# A nanobody on an exposed phenylalanine: reading an interface one mutation at a time

In the middle of this binding site, a phenylalanine on a strand offers its ring to the binder. Greasy neighbors lie on one side of it and charged ones on the other, so a good partner has to satisfy both. The target is phosphoribosylpyrophosphate synthetase from Psychroflexus, and the sequence below may be only one domain of it. The binder is a nanobody, a single antibody domain that makes most of its contacts through three loops, CDR1 to CDR3. No lab measurement stands behind what follows: the structures are computed, and each effect is called from how a structure prediction model rates the interface.

Target: MDTQTLSQKIEELKQKGYLVNYSVKDNRIVNQDEKIELKIDDLIIDDFFRFEGMSNPSDTSILYAINTENGKKGTLVEGYGVNSSISKALAEKIK

Starting nanobody: QVQLVESGGGLVQAGGSLRLSCAASGNISSMYIMGWYRQTPGSQRELVATIKRRRGRPAGNTNYVDSVKGRFTISGDNAKNTVYLQMSSLKPEDTAVYYCNLFALDLELGGPVDYWGQGTQVTVSS

Structure prediction before any mutation:
């Protein structure tokens, strides 16, 4: 668990070049404008961070630092236990 | 599956020291977070310290709750999946059950998983 807030870590990662805001929508990873899908085969996870909810451990958030085949670095936030198929795919991309 | 084996708790006088150990075994991803939490009766489990681990690299970032900064040190053995909590200048308010935690993306279950030790009692007498 990181003592920084999620927003503070995202800002730190932006300063390290992780500029794209990825999100999961309809079991797909998309950029913040929802115009481009990032395919699992095209990504590598550089790092991940855990942020626990104040009142309930089940409110854990996971922040991924994502690199892509074309080098567009970004972040992805996902709730603990949400979209297990995406979470499994992401686990296989940690090198 | 991952197993955590904790050791090092006990009774100590205020101002004293203890060293907790936690050894992890099993199929662990190359990157994971280990740490220590503590709990008193009637309260939620609280974070004490964490350390990021990467297989084949030096131990990564450490984090501490403010109340233990300067007194506790979390460290890891680069050759093993083992972490230590060196606890110094102990105070009665440090009395709690201390739990080892490992947070990883599980390669078999395909998602983020928390593993917990059974806990070890630390009691600091005045």
């Amino acid at each position: 668990m990181d003592t920084q807030t999620l927003s503070q870590k995202i800002e730190e990662l932006k300063q390290k070049g992780y500029l794209v805001n990825y999100s999961v929508k309809d079991n797909r990873i998309v950029n913040q404008d929802e115009k481009i899908e990032l395919k699992i085969d095209d990504l590598i996870i550089d790092d991940f961070f855990r942020f626990e909810g104040m009142s309930n451990p089940s409110d854990t958030s996971i922040l991924y630092a994502i690199n892509t085949e074309n080098g567009k670095k970004g972040t992805l936030v996902e709730g603990y236990g949400v979209n297990s198929s995406i979470s499994k795919a992401l686990a296989e991309k940690i090198k | 599956q991952v197993q955590l084996v904790e050791s090092g708790g006990g009774l100590v006088q205020a101002g004293g020291s203890l060293r907790l150990s936690c050894a992890a075994s099993g199929n662990i991803s190359s990157m994971y977070i280990m740490g220590w939490y503590r709990q008193t009766p009637g309260s939620q489990r609280e974070l004490v310290a964490t350390i990021k681990r990467r297989r084949g690299r030096p131990a990564g970032n450490t984090n501490y709750v403010d109340s233990v900064k300067g007194r506790f040190t979390i460290s890891g053995d680069n050759a093993k999946n083992t972490v230590y909590l060196q606890m110094s200048s102990l105070k009665p308010e440090d009395t709690a059950v201390y739990y080892c935690n490992l947070f990883a993306l599980d390669l078999e279950l395909g998602g983020p998983v928390d593993y917990w030790g059974q806990g070890t009692q630390v009691t600091v007498s005045s």

Numbering runs sequentially along each chain and does not follow an antibody scheme.

## The phenylalanine and its surroundings

The central residue is target F48. Along the same strand lie the acidic pair D46 and D47 and the basic R50. I62 and Y64 come from a neighboring strand, and Y80 from a loop. A helix carrying K88, A91 and I94 closes the far side and ends at K95.

In the starting design, binder F103 in CDR3 rests on F48, R50, I62 and Y80, while D114 pairs its charge with R50. In CDR2, K52 and R54 both form salt bridges with D47. Each mutant below is compared with the parent, meaning the best design so far.

## CDR1 and CDR3 around F48

The first mutant combines M31L and L107S. In the parent, M31 in CDR1 lies against target D47, F48 and I94, while L107 in CDR3 only grazes A91. The pair is predicted to improve binding by a large margin, and both mutations carry forward. L31 keeps the same three neighbors, and S107 now rests against E92. A small polar serine probably suits this charged edge of the helix better than an exposed leucine, though the two effects cannot be separated.

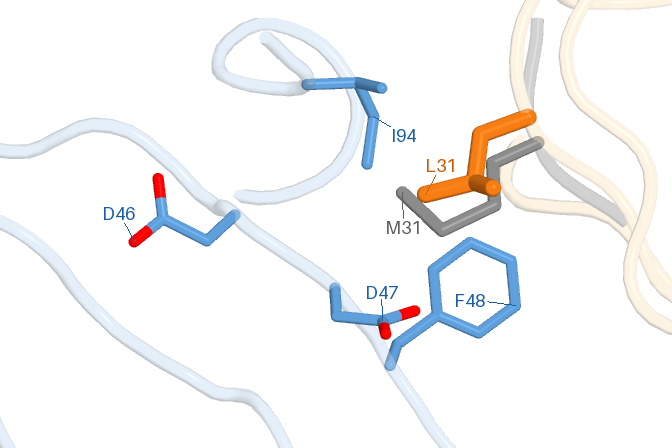
Close-up of M31L beside target D46, D47, F48 and I94, with the old side chain in gray, the new one in orange and the target's residues in blue. Dashes in these pictures mark polar contacts in a single prediction; the discussion ignores those that don't recur across predictions.

Next come F103I, P112L and D114S, all in CDR3. F103 covers F48, R50, I62 and Y80; P112 sits on I62 and Y80; D114 holds a salt bridge to R50 and hydrogen bonds to Y80. Predicted affinity is far lower, and the parent stays. The model no longer settles on a position for any of the three new side chains, so there are no new contacts to read. Losing both an aromatic ring and a negative charge beside R50 is a plausible cause, but the blame cannot be divided.

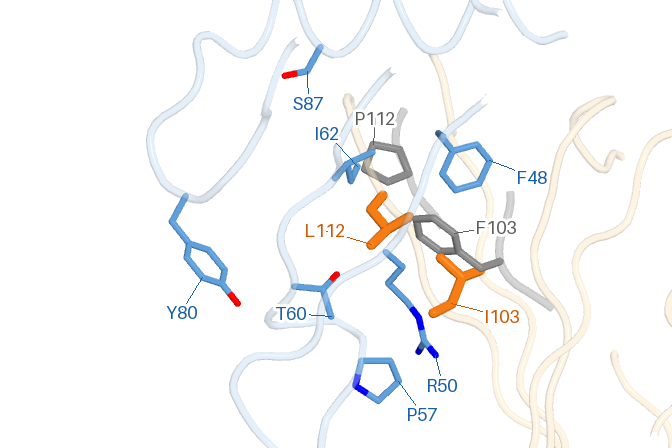
Close-up of F103I and P112L, with target F48, R50, I62 and Y80 among the residues drawn.

The third mutant carries I33Q, N101Q and L105V. I33 in CDR1 packs against F48, N101 lies at the margin near R50, and L105 in CDR3 reaches F48, Y64, A91 and I94. Together the mutations are predicted to impair binding severely, so none is kept. V105 holds on to all of its predecessor's neighbors and Q101 is as peripheral as N101 was, but Q33 leaves F48 for M1. A polar side chain is probably a poor match for the greasy spot under F48, though that remains one suspect among three.

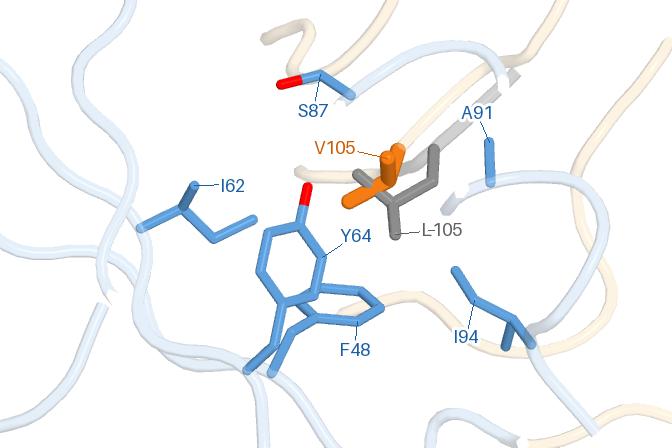
Close-up of L105V, with target F48, Y64, A91 and I94 among the residues drawn.

## Position 111 and the acidic strand

G111R is a single mutation in CDR3, where the glycine passes close to S87, K88 and A91 without real contact. Predicted affinity drops by a large margin, and the glycine stays for now. R111 finds no stable partner on the target, and L105 loses its hold on F48. A long, positively charged side chain near K88 may simply have nothing to pair with in this setting.

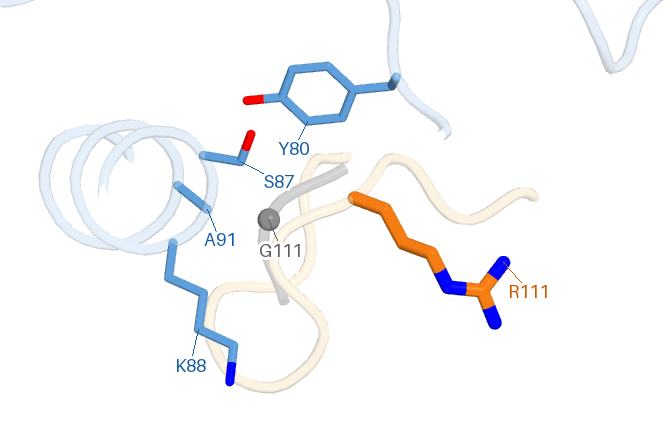
Close-up of G111R near target Y80, S87, K88 and A91.

The same G111R then returns in the company of K52N and A104L. K52 in CDR2 has its salt bridge with D47 and a hydrogen bond to the backbone of F48, while A104 in CDR3 only brushes F48. This mutant is predicted to improve binding, and all three mutations join the parent. N52 keeps hydrogen bonds to both D47 and the F48 backbone, L104 still only brushes F48, and R111 now lies against Y80. S30 in CDR1 also gains hydrogen bonds to I94. Since G111R alone does so poorly, the gain must depend on one or both of its companions, but the contacts do not say which.

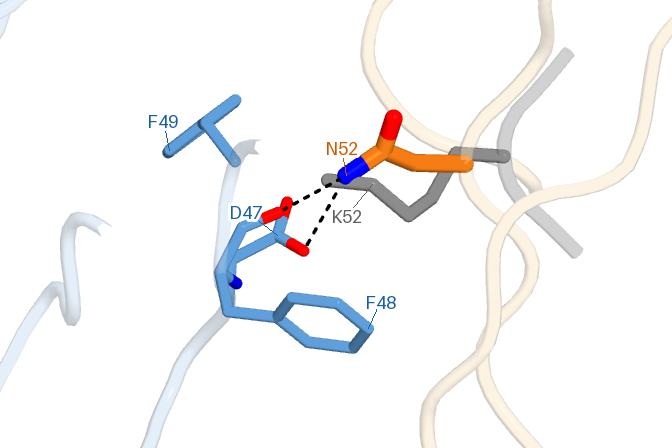
Close-up of K52N beside target D47, F48 and F49.

L31S, R55N and D114N follow as a trio. L31 nestles among I45, D47, F48 and I94; R55 in CDR2 sits at the fringe near K95; D114 keeps its salt bridge with R50. The trio is predicted to impair binding severely, and the parent is unchanged. Once more the model cannot place the new side chains with confidence. Swapping a greasy side chain for a polar one and removing a charge opposite R50 could both contribute.

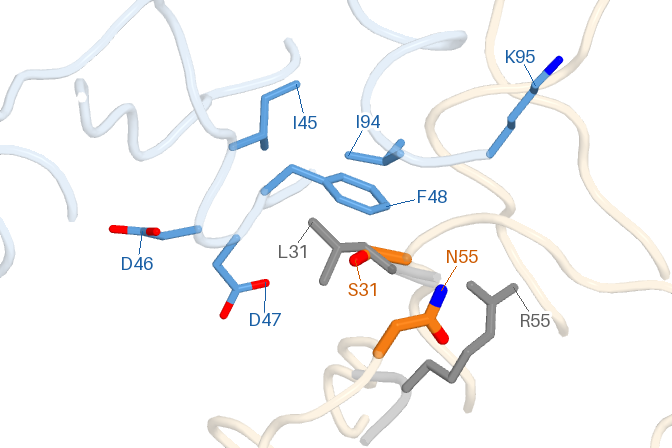
Close-up of L31S and R55N, laid onto the earlier design's pose, with target I45, D47, F48, I94 and K95 among the residues drawn.

## CDR1 at the end of the helix

S29L is another single mutation. S29 lies in CDR1, against target K95 at the end of the helix. Predicted affinity falls by a large margin, so the serine remains. L29 keeps only a glancing contact with K95, while neighboring S30 loses its hydrogen bonds to I94. A larger, greasy side chain beside a charged lysine is probably a poor fit, and the disturbance appears to spread along the loop.

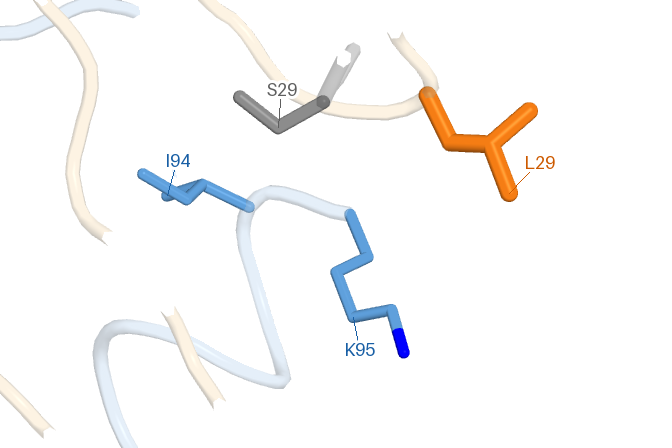
Close-up of S29L near target I94 and K95.

The next mutant has I33V, R54Y and L109F. I33 packs on F48, R54 in CDR2 hovers near D46 and D47, and L109 in CDR3 skirts N83. The combination is predicted to impair binding, and the parent holds. V33 still meets F48, F109 remains peripheral, and Y54 even gains packing and a hydrogen bond with D47. The listed contacts therefore do not explain the drop; losing a positive charge next to two acids is one possibility.

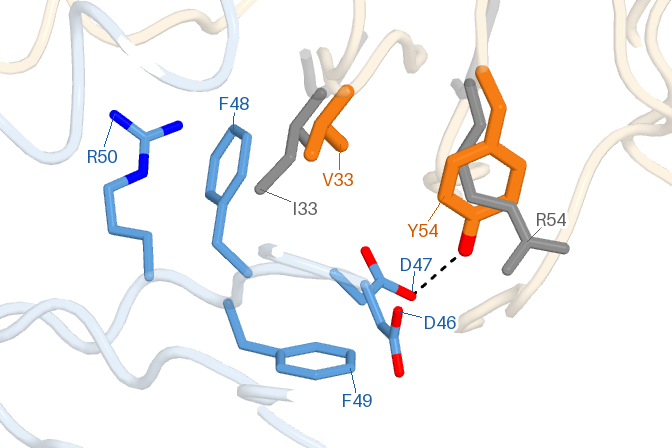
Close-up of R54Y and I33V, with target D46, D47, F48, F49 and R50.

S30T and P112I are tried together. S30 makes hydrogen bonds to I94 through both its backbone and its side chain, and P112 rests on Y80. Predicted affinity is much lower, and neither mutation is kept. Yet T30 preserves both kinds of hydrogen bond, and I112 adds F48 and I62 to its contact with Y80. L105, meanwhile, shifts away from F48 and I62. Nothing in these contacts accounts for so large a loss.

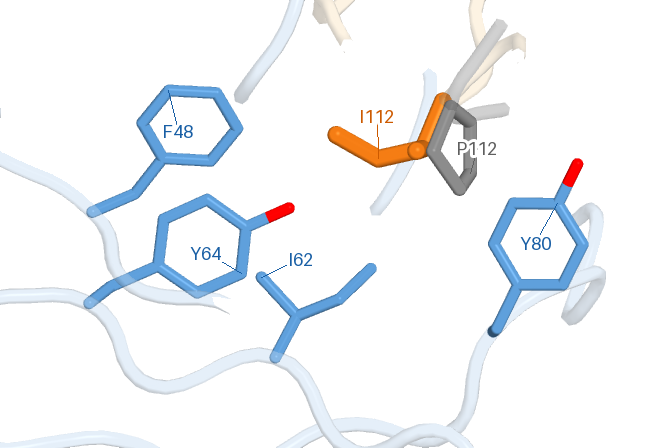
Close-up of P112I with target F48, I62, Y64 and Y80.

## F103 beside R50

Now a negative charge is placed next to R50, as F103E combined with I33V. F103 packs on F48, R50 and I62, and I33 on F48. This mutant is predicted to impair binding, and F103 and I33 both stay. E103 does form a salt bridge with R50 and a hydrogen bond to the backbone of M1, but it gives up I62; V33 keeps F48. A charged side chain is likely costly among greasy neighbors, and R50 already has D114 as a partner.

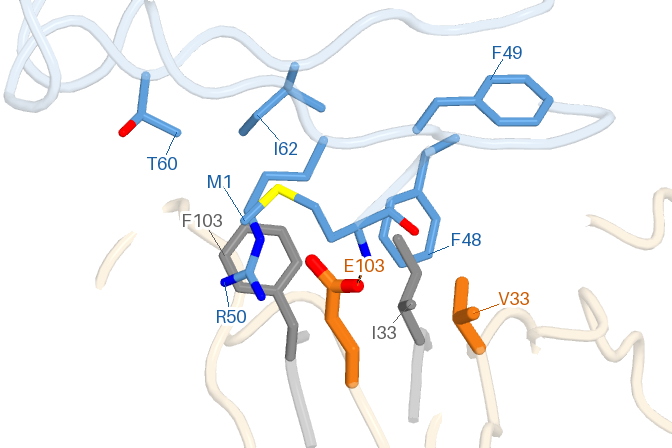
Close-up of F103E and I33V, with target M1, F48, F49, R50 and I62 among the residues drawn.

F103E appears again, this time with G110W and D114E. The parent's F103 and D114 meet R50 as before, and G110 in CDR3 passes near N83, S87 and K88. Binding is predicted to suffer badly, and the parent survives. E103 and E114 both pair with R50, while W110 packs on S87 and K88. F103E has now been part of two weaker mutants, which fits the idea that charge does not replace the ring here, but G110W or D114E could be responsible for much of the loss.

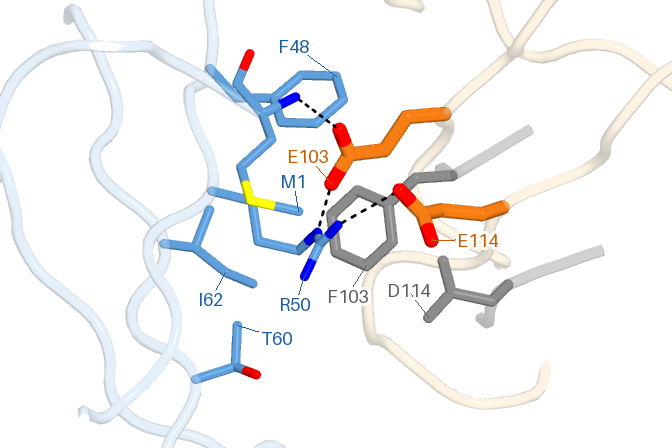
Close-up of F103E and D114E, with target M1, F48, R50 and I62 among the residues drawn.

F103W tests the same position alone, trading one aromatic side chain for a larger one over F48, R50 and I62. Predicted affinity is essentially unchanged, so the parent keeps its phenylalanine. W103 touches the same three residues. That is the result to expect if the position mainly needs a broad aromatic surface.

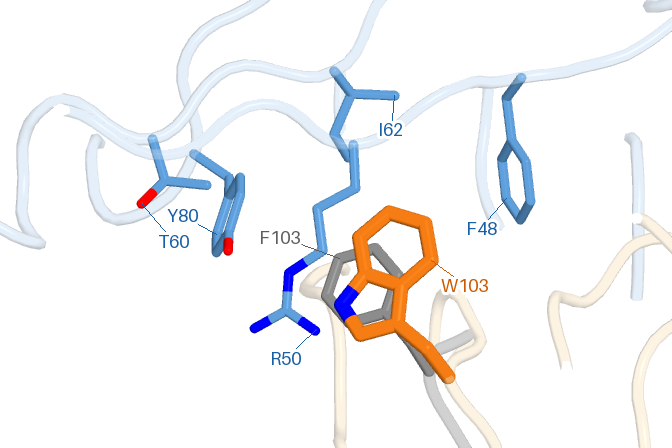
Close-up of F103W with target F48, R50, I62 and Y80 among the residues drawn.

## Position 112 and the pocket near Y80

P112F puts an aromatic ring where the parent's proline rests on Y80. This single mutation is predicted to improve binding, and it becomes part of the parent. F112 reaches F48, I62, Y64 and Y80. L105 again moves off F48 and I62, just as it does in the P112I mutant, so that shift alone cannot doom a design. The likely benefit is a large greasy ring among aromatic and aliphatic neighbors.

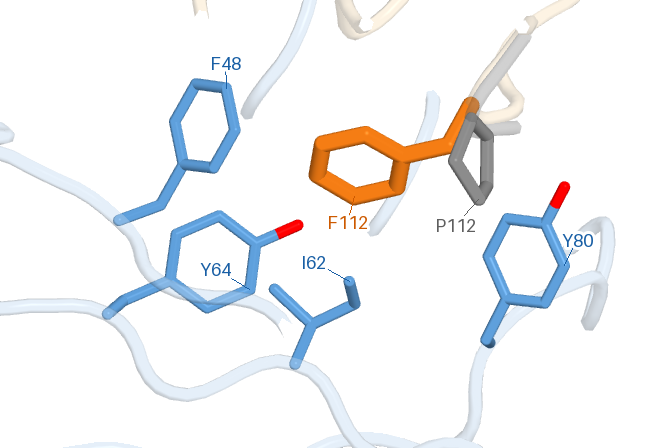
Close-up of P112F with target F48, I62, Y64 and Y80.

F112Y adds just one hydroxyl group to that ring, which sits among F48, I62, Y64 and Y80. Predicted affinity is lower, and F112 stays. Y112 gains a hydrogen bond to Y64 but loses its contact with F48, and D114 loses its hydrogen bond to Y80. The added polarity probably costs more in this greasy pocket than the new hydrogen bond returns.

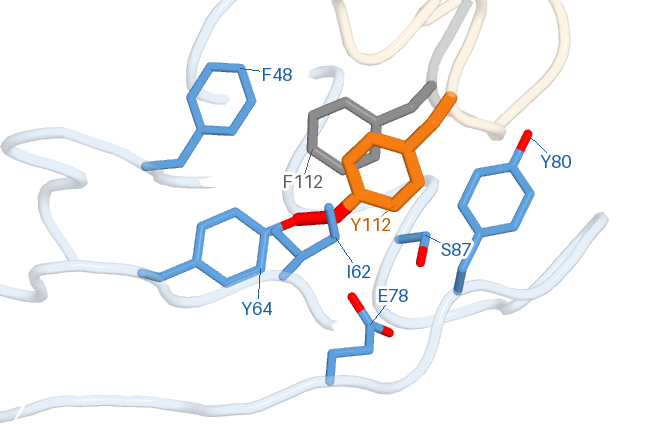
Close-up of F112Y, with target F48, I62, Y64 and Y80 among the residues drawn.

Back in CDR1, S29F is paired with I33L. S29 now only skims I94 and K95, and I33 packs on F48. The pair is predicted to impair binding severely, leaving the parent as it was. F29 packs on K95 and L33 touches both F48 and R50, but R55 loses its hydrogen bond to the backbone of K95. Bulk at position 29 is a reasonable suspect, since S29L does badly alone; the share due to I33L is unknown.

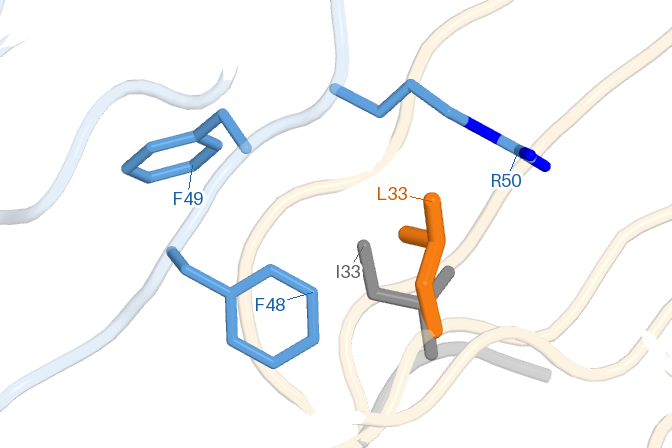
Close-up of I33L beside target F48, F49 and R50.

S107R and F112H come next. S107 makes a backbone hydrogen bond to K88 and packs on A91 and K95, while F112 fills its pocket by Y80. Predicted affinity is far lower, and both mutations are dropped. R107 keeps A91 but loses K88 and K95, H112 no longer reaches F48, and S30 loses its hydrogen bonds to I94. A positive charge close to two lysines is probably unwelcome, as is a more polar ring at 112.

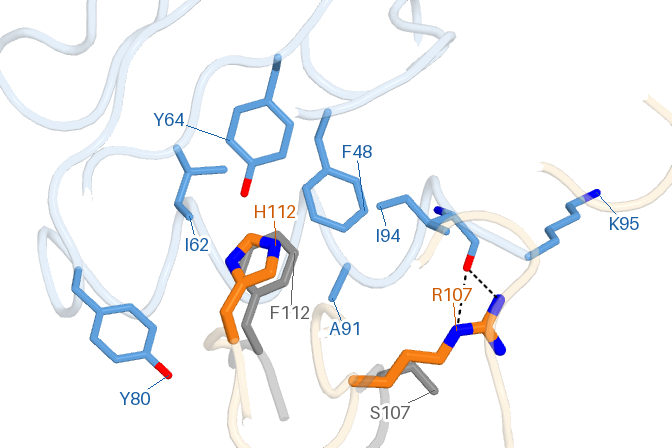
Close-up of F112H and S107R, with target F48, I62, Y64, Y80, A91, I94 and K95.

The last mutant holds L105F and S107L. L105 packs on L90, A91 and I94, and S107 has its contacts with K88, A91 and K95. Binding is predicted to be severely impaired, and the parent stands. F105 keeps only A91, and L107 keeps only K95, without the backbone hydrogen bond to K88. The larger ring seems to fit the helix less well than leucine, and a greasy side chain again looks out of place at 107.

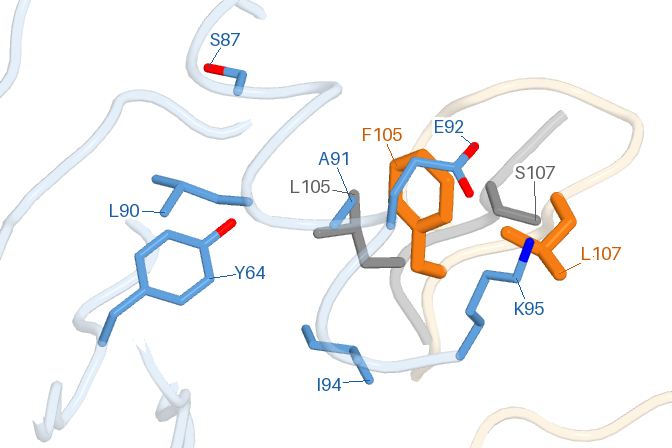
Close-up of L105F and S107L, with target L90, A91, I94 and K95 among the residues drawn.

## The best design

The overall best is the P112F mutant. Relative to the starting nanobody it carries M31L, K52N, A104L, L107S, G111R and P112F, and its predicted affinity is far higher.

Best design: QVQLVESGGGLVQAGGSLRLSCAASGNISSLYIMGWYRQTPGSQRELVATINRRRGRPAGNTNYVDSVKGRFTISGDNAKNTVYLQMSSLKPEDTAVYYCNLFLLDSELGRFVDYWGQGTQVTVSS

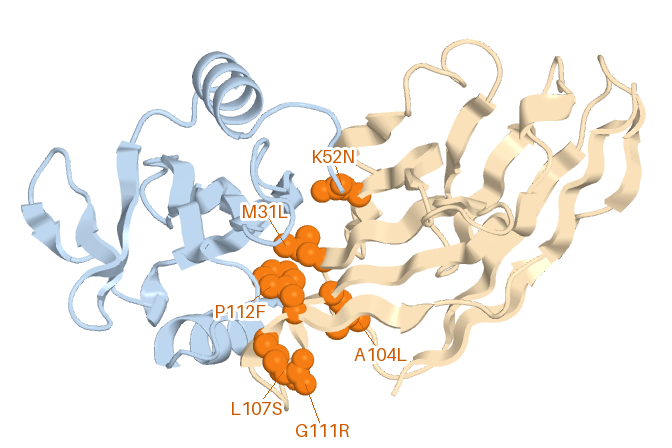
The whole final complex, with the target in pale blue, the binder in pale orange and the side chains that differ from the start shown as orange spheres.

## What this target wants from a binder

The predictions favor a greasy, partly aromatic center with polar and charged contacts around it. At binder position 103, an aromatic side chain should cover F48, R50 and I62: phenylalanine and tryptophan do equally well, while isoleucine and glutamate appear only in weaker combinations. Position 112 favors phenylalanine, which beats both proline and tyrosine in single mutations.

Leucine suits position 31, between F48 and I94, and position 105, against the helix. Isoleucine at 33 is best left under F48. The alternatives at these three positions fared worse, but always alongside other mutations.

Around the edge, charge and size matter. An acid at 114 answers R50; losing that charge accompanies two large drops, though glutamate did not rescue its own combination. Facing D47, asparagine at 52 can stand in for lysine, at least together with its companions, and arginine at 54 is the safer choice. Near K88 and K95, position 107 favors small, polar serine over leucine or arginine, again judging from combinations. Position 29 should stay small, since leucine alone is enough to cost a great deal.

What to avoid, then, is polarity or charge in the pocket around F48, and bulk where CDR1 meets the end of the helix. Position 111 adds a caution: the same arginine is harmful alone and acceptable in the right company, so a mutation is best judged in the design that will carry it.